Mutating a minibinder against a DUF4259 protein

A single tyrosine, ring-shaped and tipped with a hydroxyl, stands among the helical residues of our target, a DUF4259 domain-containing protein from Paenibacillaceae. The binder is a helical minibinder of 68 residues.

Target sequence: MGIWGAGIMDDDLALDMKSEFDEIMMEERDVVRATETVLEVFDDSLEDEDEGTVVILTLAYLQAQAGNLLELIARRA

Starting binder: SESERRAVMKIILSALGHYRDRVLNGDASESKKEEIERLYEEAKQLLKEGDFERFIEVLMRLFELFFQ

Every structure and binding change here is a computational prediction, not an observation. Each step mutates the binder and compares the result with the parent sequence, meaning the best design so far.

1. Q: Judge the Ile12→Leu + Ala15→Ile variant: does binding drop? A: Yes, it is predicted to drop. Both positions lie in the binder's first helix, where one greasy side chain changes shape and another grows. Neither the start nor the variant can be placed reliably on the target, so no contacts explain the loss.

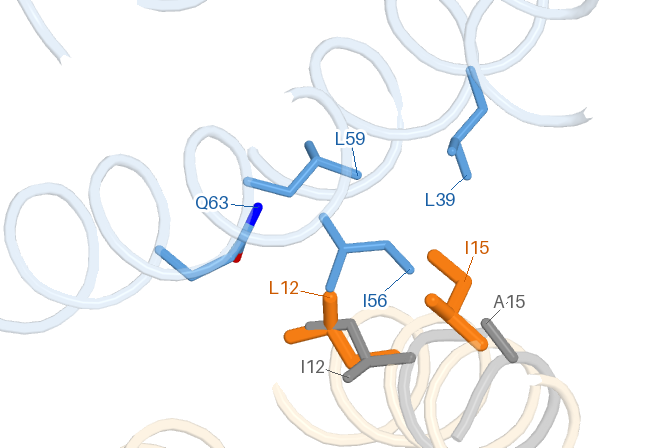
Ile12→Leu + Ala15→Ile near target Leu39, Ile56, Leu59 and Gln63, with the old binder laid onto the new pose, old side chains gray, new ones orange and target residues blue. Each close-up shows one of several predicted models, with close polar atoms joined by dashes; the text goes by what most predictions agree on, which may be fewer bonds.

2. Q: What happens to binding with Glu4→Ala + Ala15→Leu? A: It likely goes down. The first helix loses a negative charge and gains bulk at position 15. Its placement remains uncertain, and neither mutation can be blamed alone.

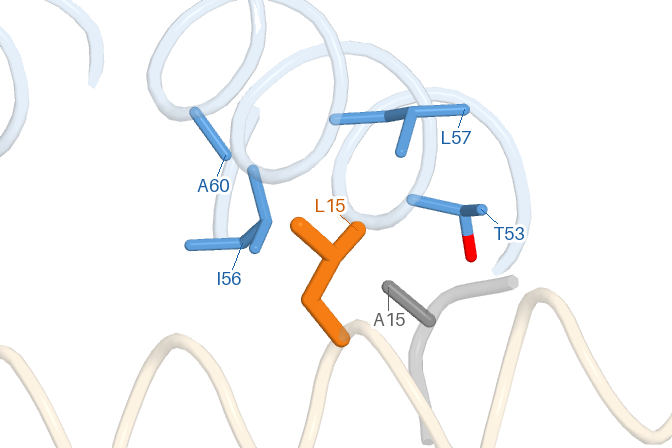
Ala15→Leu near target Thr53, Ile56, Leu57 and Ala60.

3. Q: Is Ala15→Lys + Glu53→Val worth making? A: Probably not; binding is predicted to fall. The first helix gains a positive charge and the third loses a negative one. That might seem to suit an acidic target, but no dependable binding arrangement emerges.

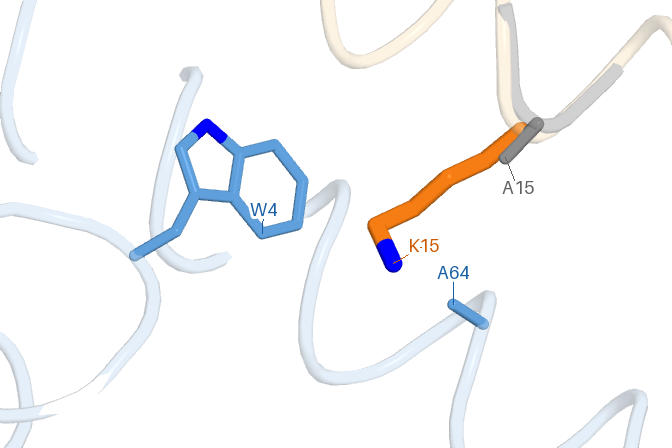
Ala15→Lys near target Trp4 and Ala64, with the old binder laid onto the new pose.

4. Q: Could you tell me whether the Val8→Phe variant binds more tightly or more loosely? A: Neither; it is expected to bind about as well. An aromatic ring adds hydrophobic surface to the first helix, yet the binder still has no clear resting place.

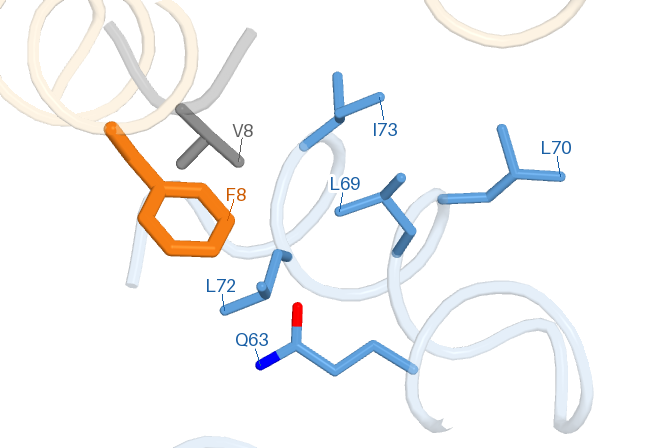
Val8→Phe near target Gln63, Leu69, Leu70, Leu72 and Ile73.

5. Q: With Arg5→Tyr, would you call the result a stronger or weaker binder? A: Neither; the prediction is comparable to before. Exchanging a charge for a ring early in the first helix leaves the docking unresolved.

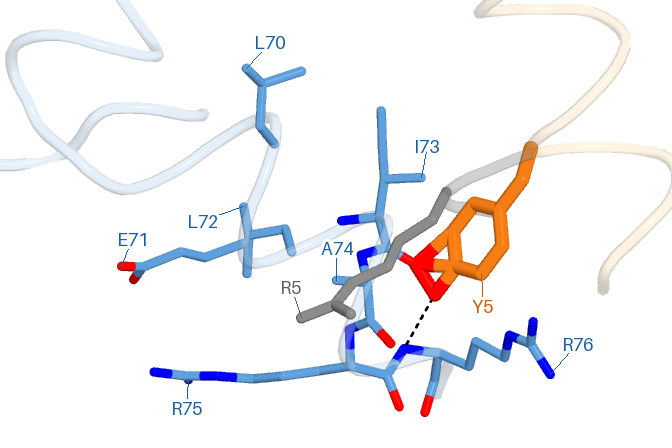
Arg5→Tyr near target residues Leu70 through Arg76.

6. Q: Suppose we introduce Ala15→Thr + Arg22→Val. What happens to binding? A: Predicted binding decreases. Both newcomers branch close to the backbone, which helices tend to dislike, though there are no trustworthy contacts to check. Every replacement of Ala15 so far has fared worse, always alongside another mutation.

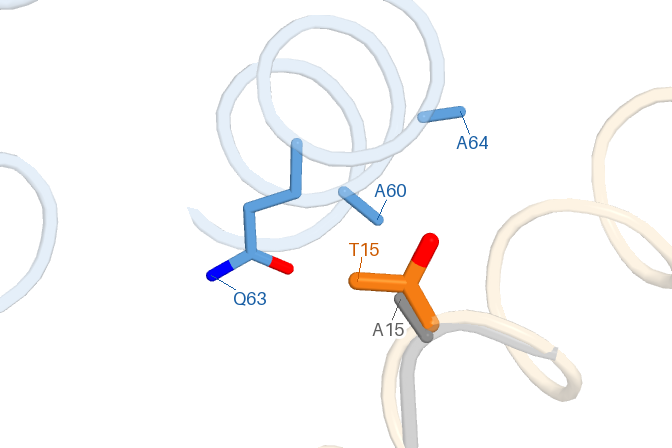
Ala15→Thr near target Ala60, Gln63 and Ala64, with the old binder laid onto the new pose.

7. Q: Judge Glu4→Asp + Leu59→Val: does binding drop? A: Yes, computed binding drops. Side chains shorten in the first and third helices, and both replacements are poorer helix formers. With the complex still undefined, that explanation is only a guess. The start remains the parent sequence.

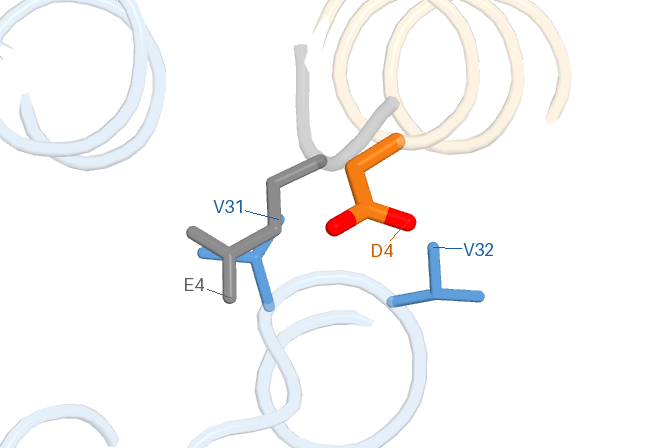
Glu4→Asp near target Val31 and Val32, with the old binder laid onto the new pose.

8. Q: What happens to binding with Lys48→Glu + Leu59→Phe? A: It likely goes up, by a large margin. The binder now takes a definite position. Phe59, in the third helix, rests against target Leu57, Ala60 and Tyr61, a hydrophobic patch well suited to a broad ring. Glu48, in the second helix, makes no lasting contact with the target. Phe59 is thus the likelier cause, although it is never tested alone. Both mutations enter the parent sequence.

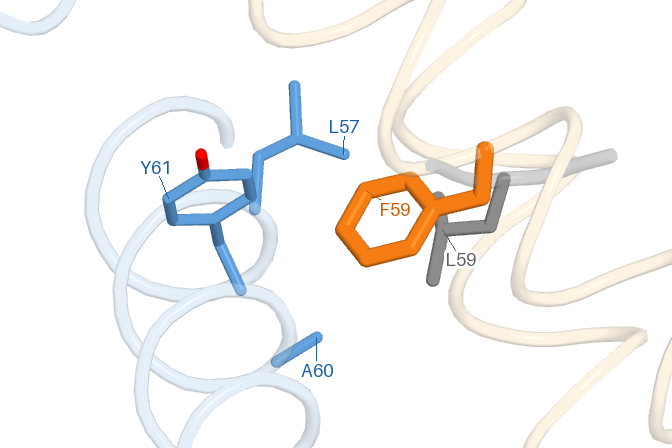
Leu59→Phe with target Leu57, Ala60 and Tyr61.

9. Q: Is His18→Arg worth making? A: Probably, yes; a gain in binding is predicted. In the first helix, His18 lies against target Glu49 and Thr53 and hydrogen-bonds to Asp50. Arg18 instead hydrogen-bonds to Thr53. One turn along, binder Arg22 switches from leaning on target Asp50 to hydrogen-bonding with its backbone. This rearrangement may explain the gain, as may added positive charge beside an acidic stretch, though Arg18 forms no salt bridge. Arg18 is carried forward.

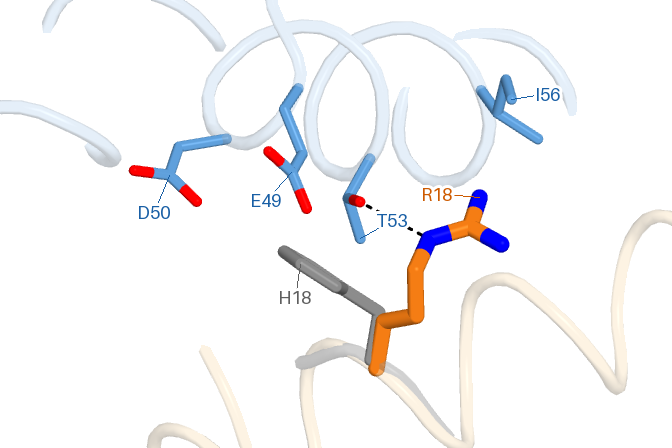
His18→Arg with target Glu49, Asp50, Thr53 and Ile56.

10. Q: Does Lys10→Glu + Phe63→Tyr make the binder hold more tightly or more loosely? A: More tightly than the parent sequence, by prediction. Position 10, in the first helix, has no persistent target contact before or after. In the third helix, Phe63 touches target Ile3, Trp4, Leu57, Thr58 and Tyr61. Tyr63 lets go of Ile3 and Trp4, keeps the rest and adds a hydrogen bond to Thr58. Binder Phe52 also leaves target Leu69, and binder Glu64 leaves target Ile3. A hydroxyl with a polar partner plausibly outweighs the lost packing, but Glu10 may contribute. Both mutations are kept.

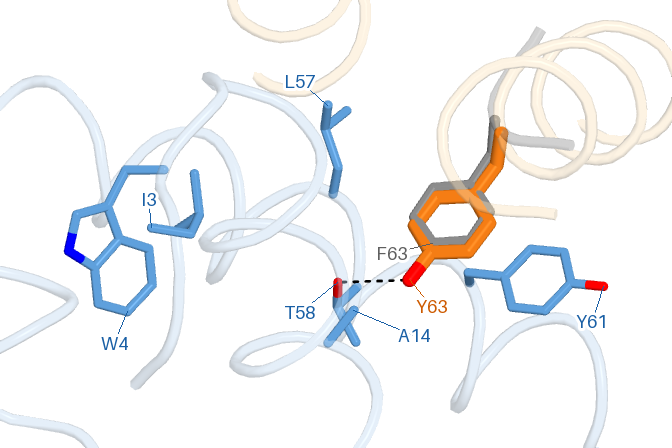
Phe63→Tyr with target Ile3, Trp4, Ala14, Leu57, Thr58 and Tyr61.

11. Q: Would Glu4→Gln + Tyr19→Leu give a stronger or weaker binder? A: Weaker, as modelled. Position 4 loses only a brush with target Glu71. Tyr19, also in the first helix, hydrogen-bonds to target Asp10 and nestles against Asp10, Thr53, Val54 and Leu57. Leu19 reaches Met9, Thr53 and Leu57 but has no hydroxyl. The binder shifts: its Arg22 trades a salt bridge with target Asp10 for one with Asp50 and loses the backbone hydrogen bond. Binder Ile12 leaves target Leu69, while binder Phe67 picks up target Met9. Tyr19 may be what holds the helix in register.

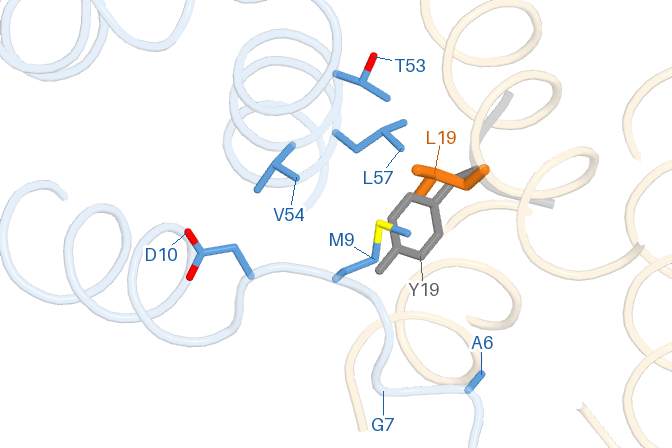
Tyr19→Leu with target Met9, Asp10, Thr53, Val54 and Leu57.

12. Q: Suppose we introduce Ile11→Val + Tyr19→Phe. What happens to binding? A: Computed binding decreases. In the first helix, Ile11 grazes target Ile56 and Ile73, whereas Val11 sits against Ala74. Phe19 keeps the ring and touches target Ile8, Met9, Thr53, Val54 and Leu57, but cannot hydrogen-bond to Asp10. The binder moves again, and its Arg22 makes the same exchange as in step 11. Hydrophobic contact seems unable to replace the hydroxyl, although Val11 may share the blame.

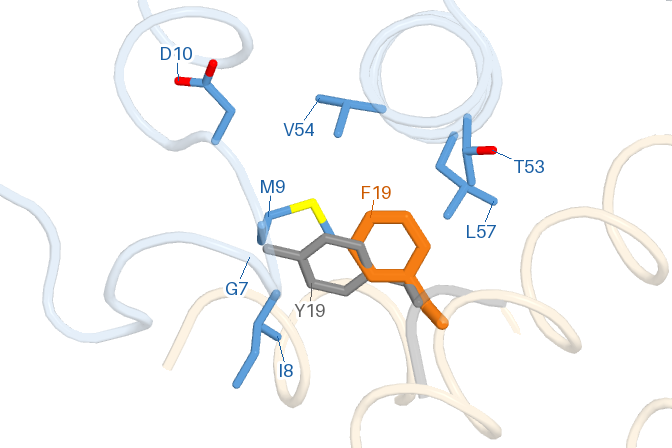
Tyr19→Phe with target Ile8, Met9, Asp10, Thr53, Val54 and Leu57.

13. Q: Judge Arg22→Ser + Gln68→Leu: does binding drop? A: Yes, a drop is predicted. Arg22, late in the first helix, links the charge of target Asp10 with the backbone of Asp50. The short, neutral Ser22 holds neither. Binder Tyr19 also loses its hydrogen bond to target Asp10 and its contact with Val54, suggesting that Arg22 and Tyr19 support each other. At the binder's tail, Gln68 skims target Tyr61, and Leu68 merely skims Gly7 and Met9 as well.

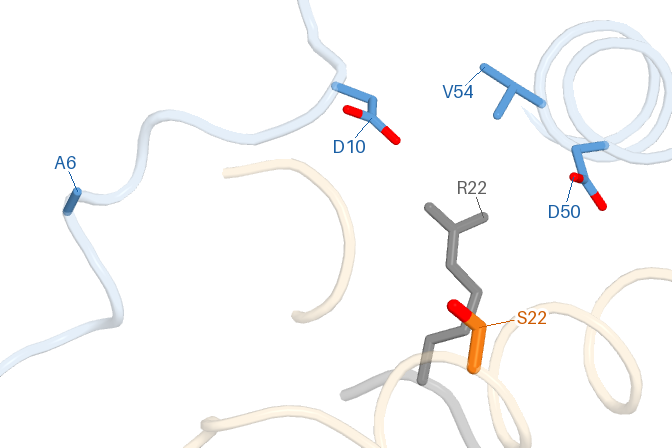
Arg22→Ser with target Ala6, Asp10, Asp50 and Val54.

14. Q: What happens to binding with Val8→Leu + Ile56→Met? A: It likely stays put. In the first helix, Val8 touches target Leu69 and Ile73, while Leu8 keeps only Leu69. In the third, Met56 meets Leu69 just as Ile56 does, though binder Ile12 loses that contact. Leu69 lies in a target loop, which may accommodate varied hydrophobic shapes. The parent sequence is unchanged.

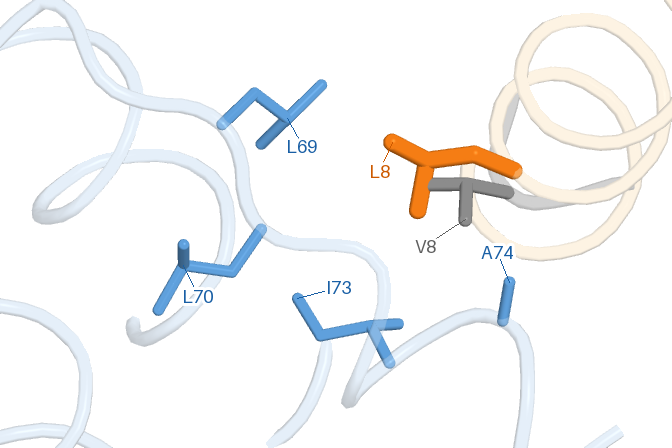
Val8→Leu with target Leu69, Leu70, Ile73 and Ala74.

15. Q: Is Ile12→Val + Tyr19→Ser worth making? A: Probably not; binding is expected to fall. Ile12 presses on target Ala60 and Leu69, whereas the smaller Val12 only brushes Leu57 and Ala60. Ser19 loses all of the tyrosine's contacts and meets target Trp4 instead. The binder slides, and its Arg22 again abandons target Asp10 and the Asp50 backbone for a salt bridge with Asp50. Serine's hydroxyl probably lacks the reach that a ring provides.

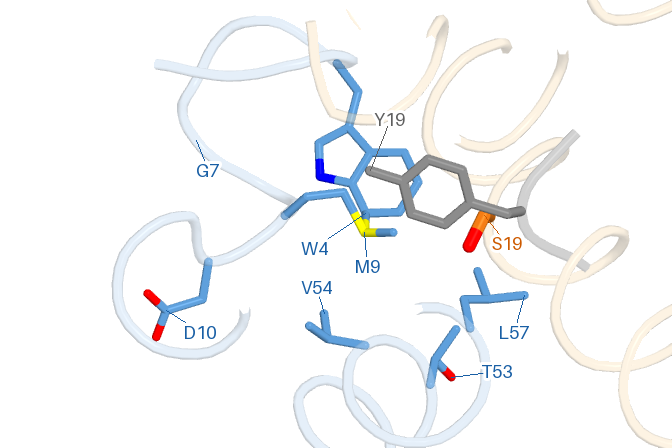
Tyr19→Ser with target Trp4, Asp10, Thr53, Val54 and Leu57.

16. Q: Does the Tyr19→Phe + Tyr63→Val variant bind more tightly or more loosely? A: Far more loosely, according to the prediction. Phe19 retains only target Thr53 and Leu57. Val63 retains only Tyr61, giving up Leu57 and Thr58, hydrogen bond included. Binder Arg22 loses target Asp10, binder Phe59 loses Leu57, and binder Met60 loses Gln65. New contacts from binder Ile11 and Phe66 to target Ile56 and Leu57, respectively, do not compensate. The fall exceeds that of step 12, which also has Phe19, so losing Tyr63 probably adds its own cost.

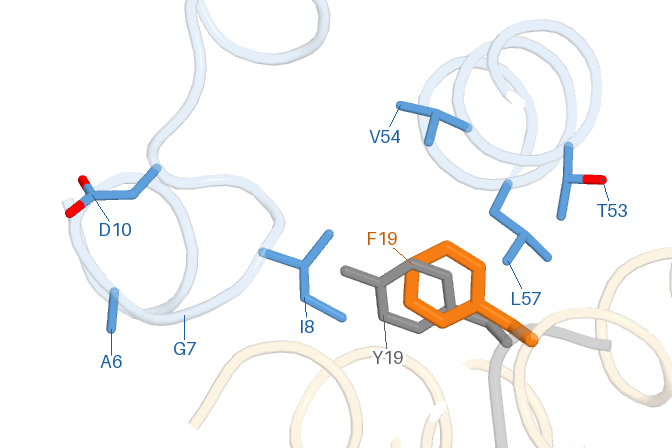
Tyr19→Phe with target Asp10, Thr53, Val54 and Leu57.

17. Q: Would Glu64→Arg + Phe66→Trp give a stronger or weaker binder? A: Neither; modelled binding is comparable to before. In the third helix, Glu64 lies against target Tyr61 and hydrogen-bonds to it, while Arg64 keeps only the packing. Phe66 just reaches target Asp11 and Leu57, whereas the larger Trp66 settles against Leu57. The changes may cancel, or both may matter little. Neither is kept.

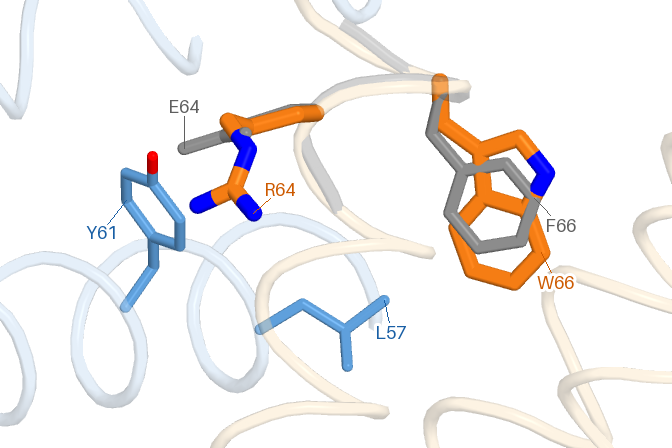
Glu64→Arg + Phe66→Trp with target Leu57 and Tyr61.

The best design is the one from step 10, carrying Lys10→Glu + His18→Arg + Lys48→Glu + Leu59→Phe + Phe63→Tyr. It is predicted to bind far better than the start, through a confidently modelled interface.

Final binder: SESERRAVMEIILSALGRYRDRVLNGDASESKKEEIERLYEEAKQLLEEGDFERFIEVFMRLYELFFQ

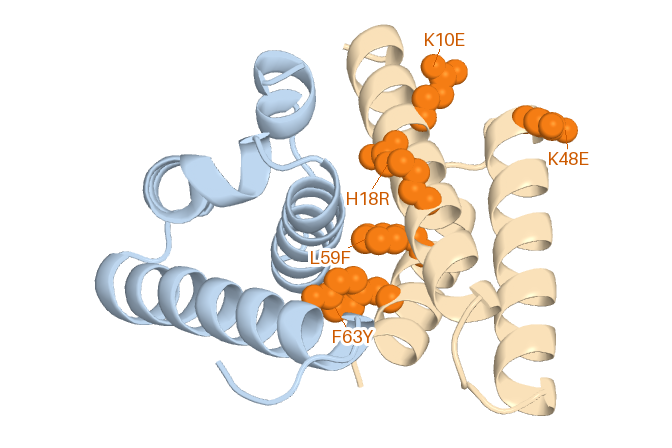
The whole final complex, with the target pale blue, the binder pale orange and side chains that differ from the start as orange spheres.

What does this target want? The predictions favor hydrophobic cover for target Leu57, Ala60 and Tyr61, with aromatic rings at binder positions 59 and 63. Tyrosine suits 63, where its hydroxyl meets target Thr58. Binder Leu16, Met60, Glu64 and Phe67 extend the contact surface. Binder Val8, Met9, Ile12 and Ile56 gather around target Leu69, where modest hydrophobic swaps at 8 and 56 appear tolerated.

At the acidic edge, the predictions favor binder Tyr19 and Arg22, both engaging target Asp10, with Arg18 reaching target Thr53. They argue against removing the ring or hydroxyl at 19, or shrinking 22 or 63. More tentatively, they favor keeping binder Ala15 small where it faces target Ile56 and Leu57, although its larger replacements are tested only in pairs and before the binder has a settled position.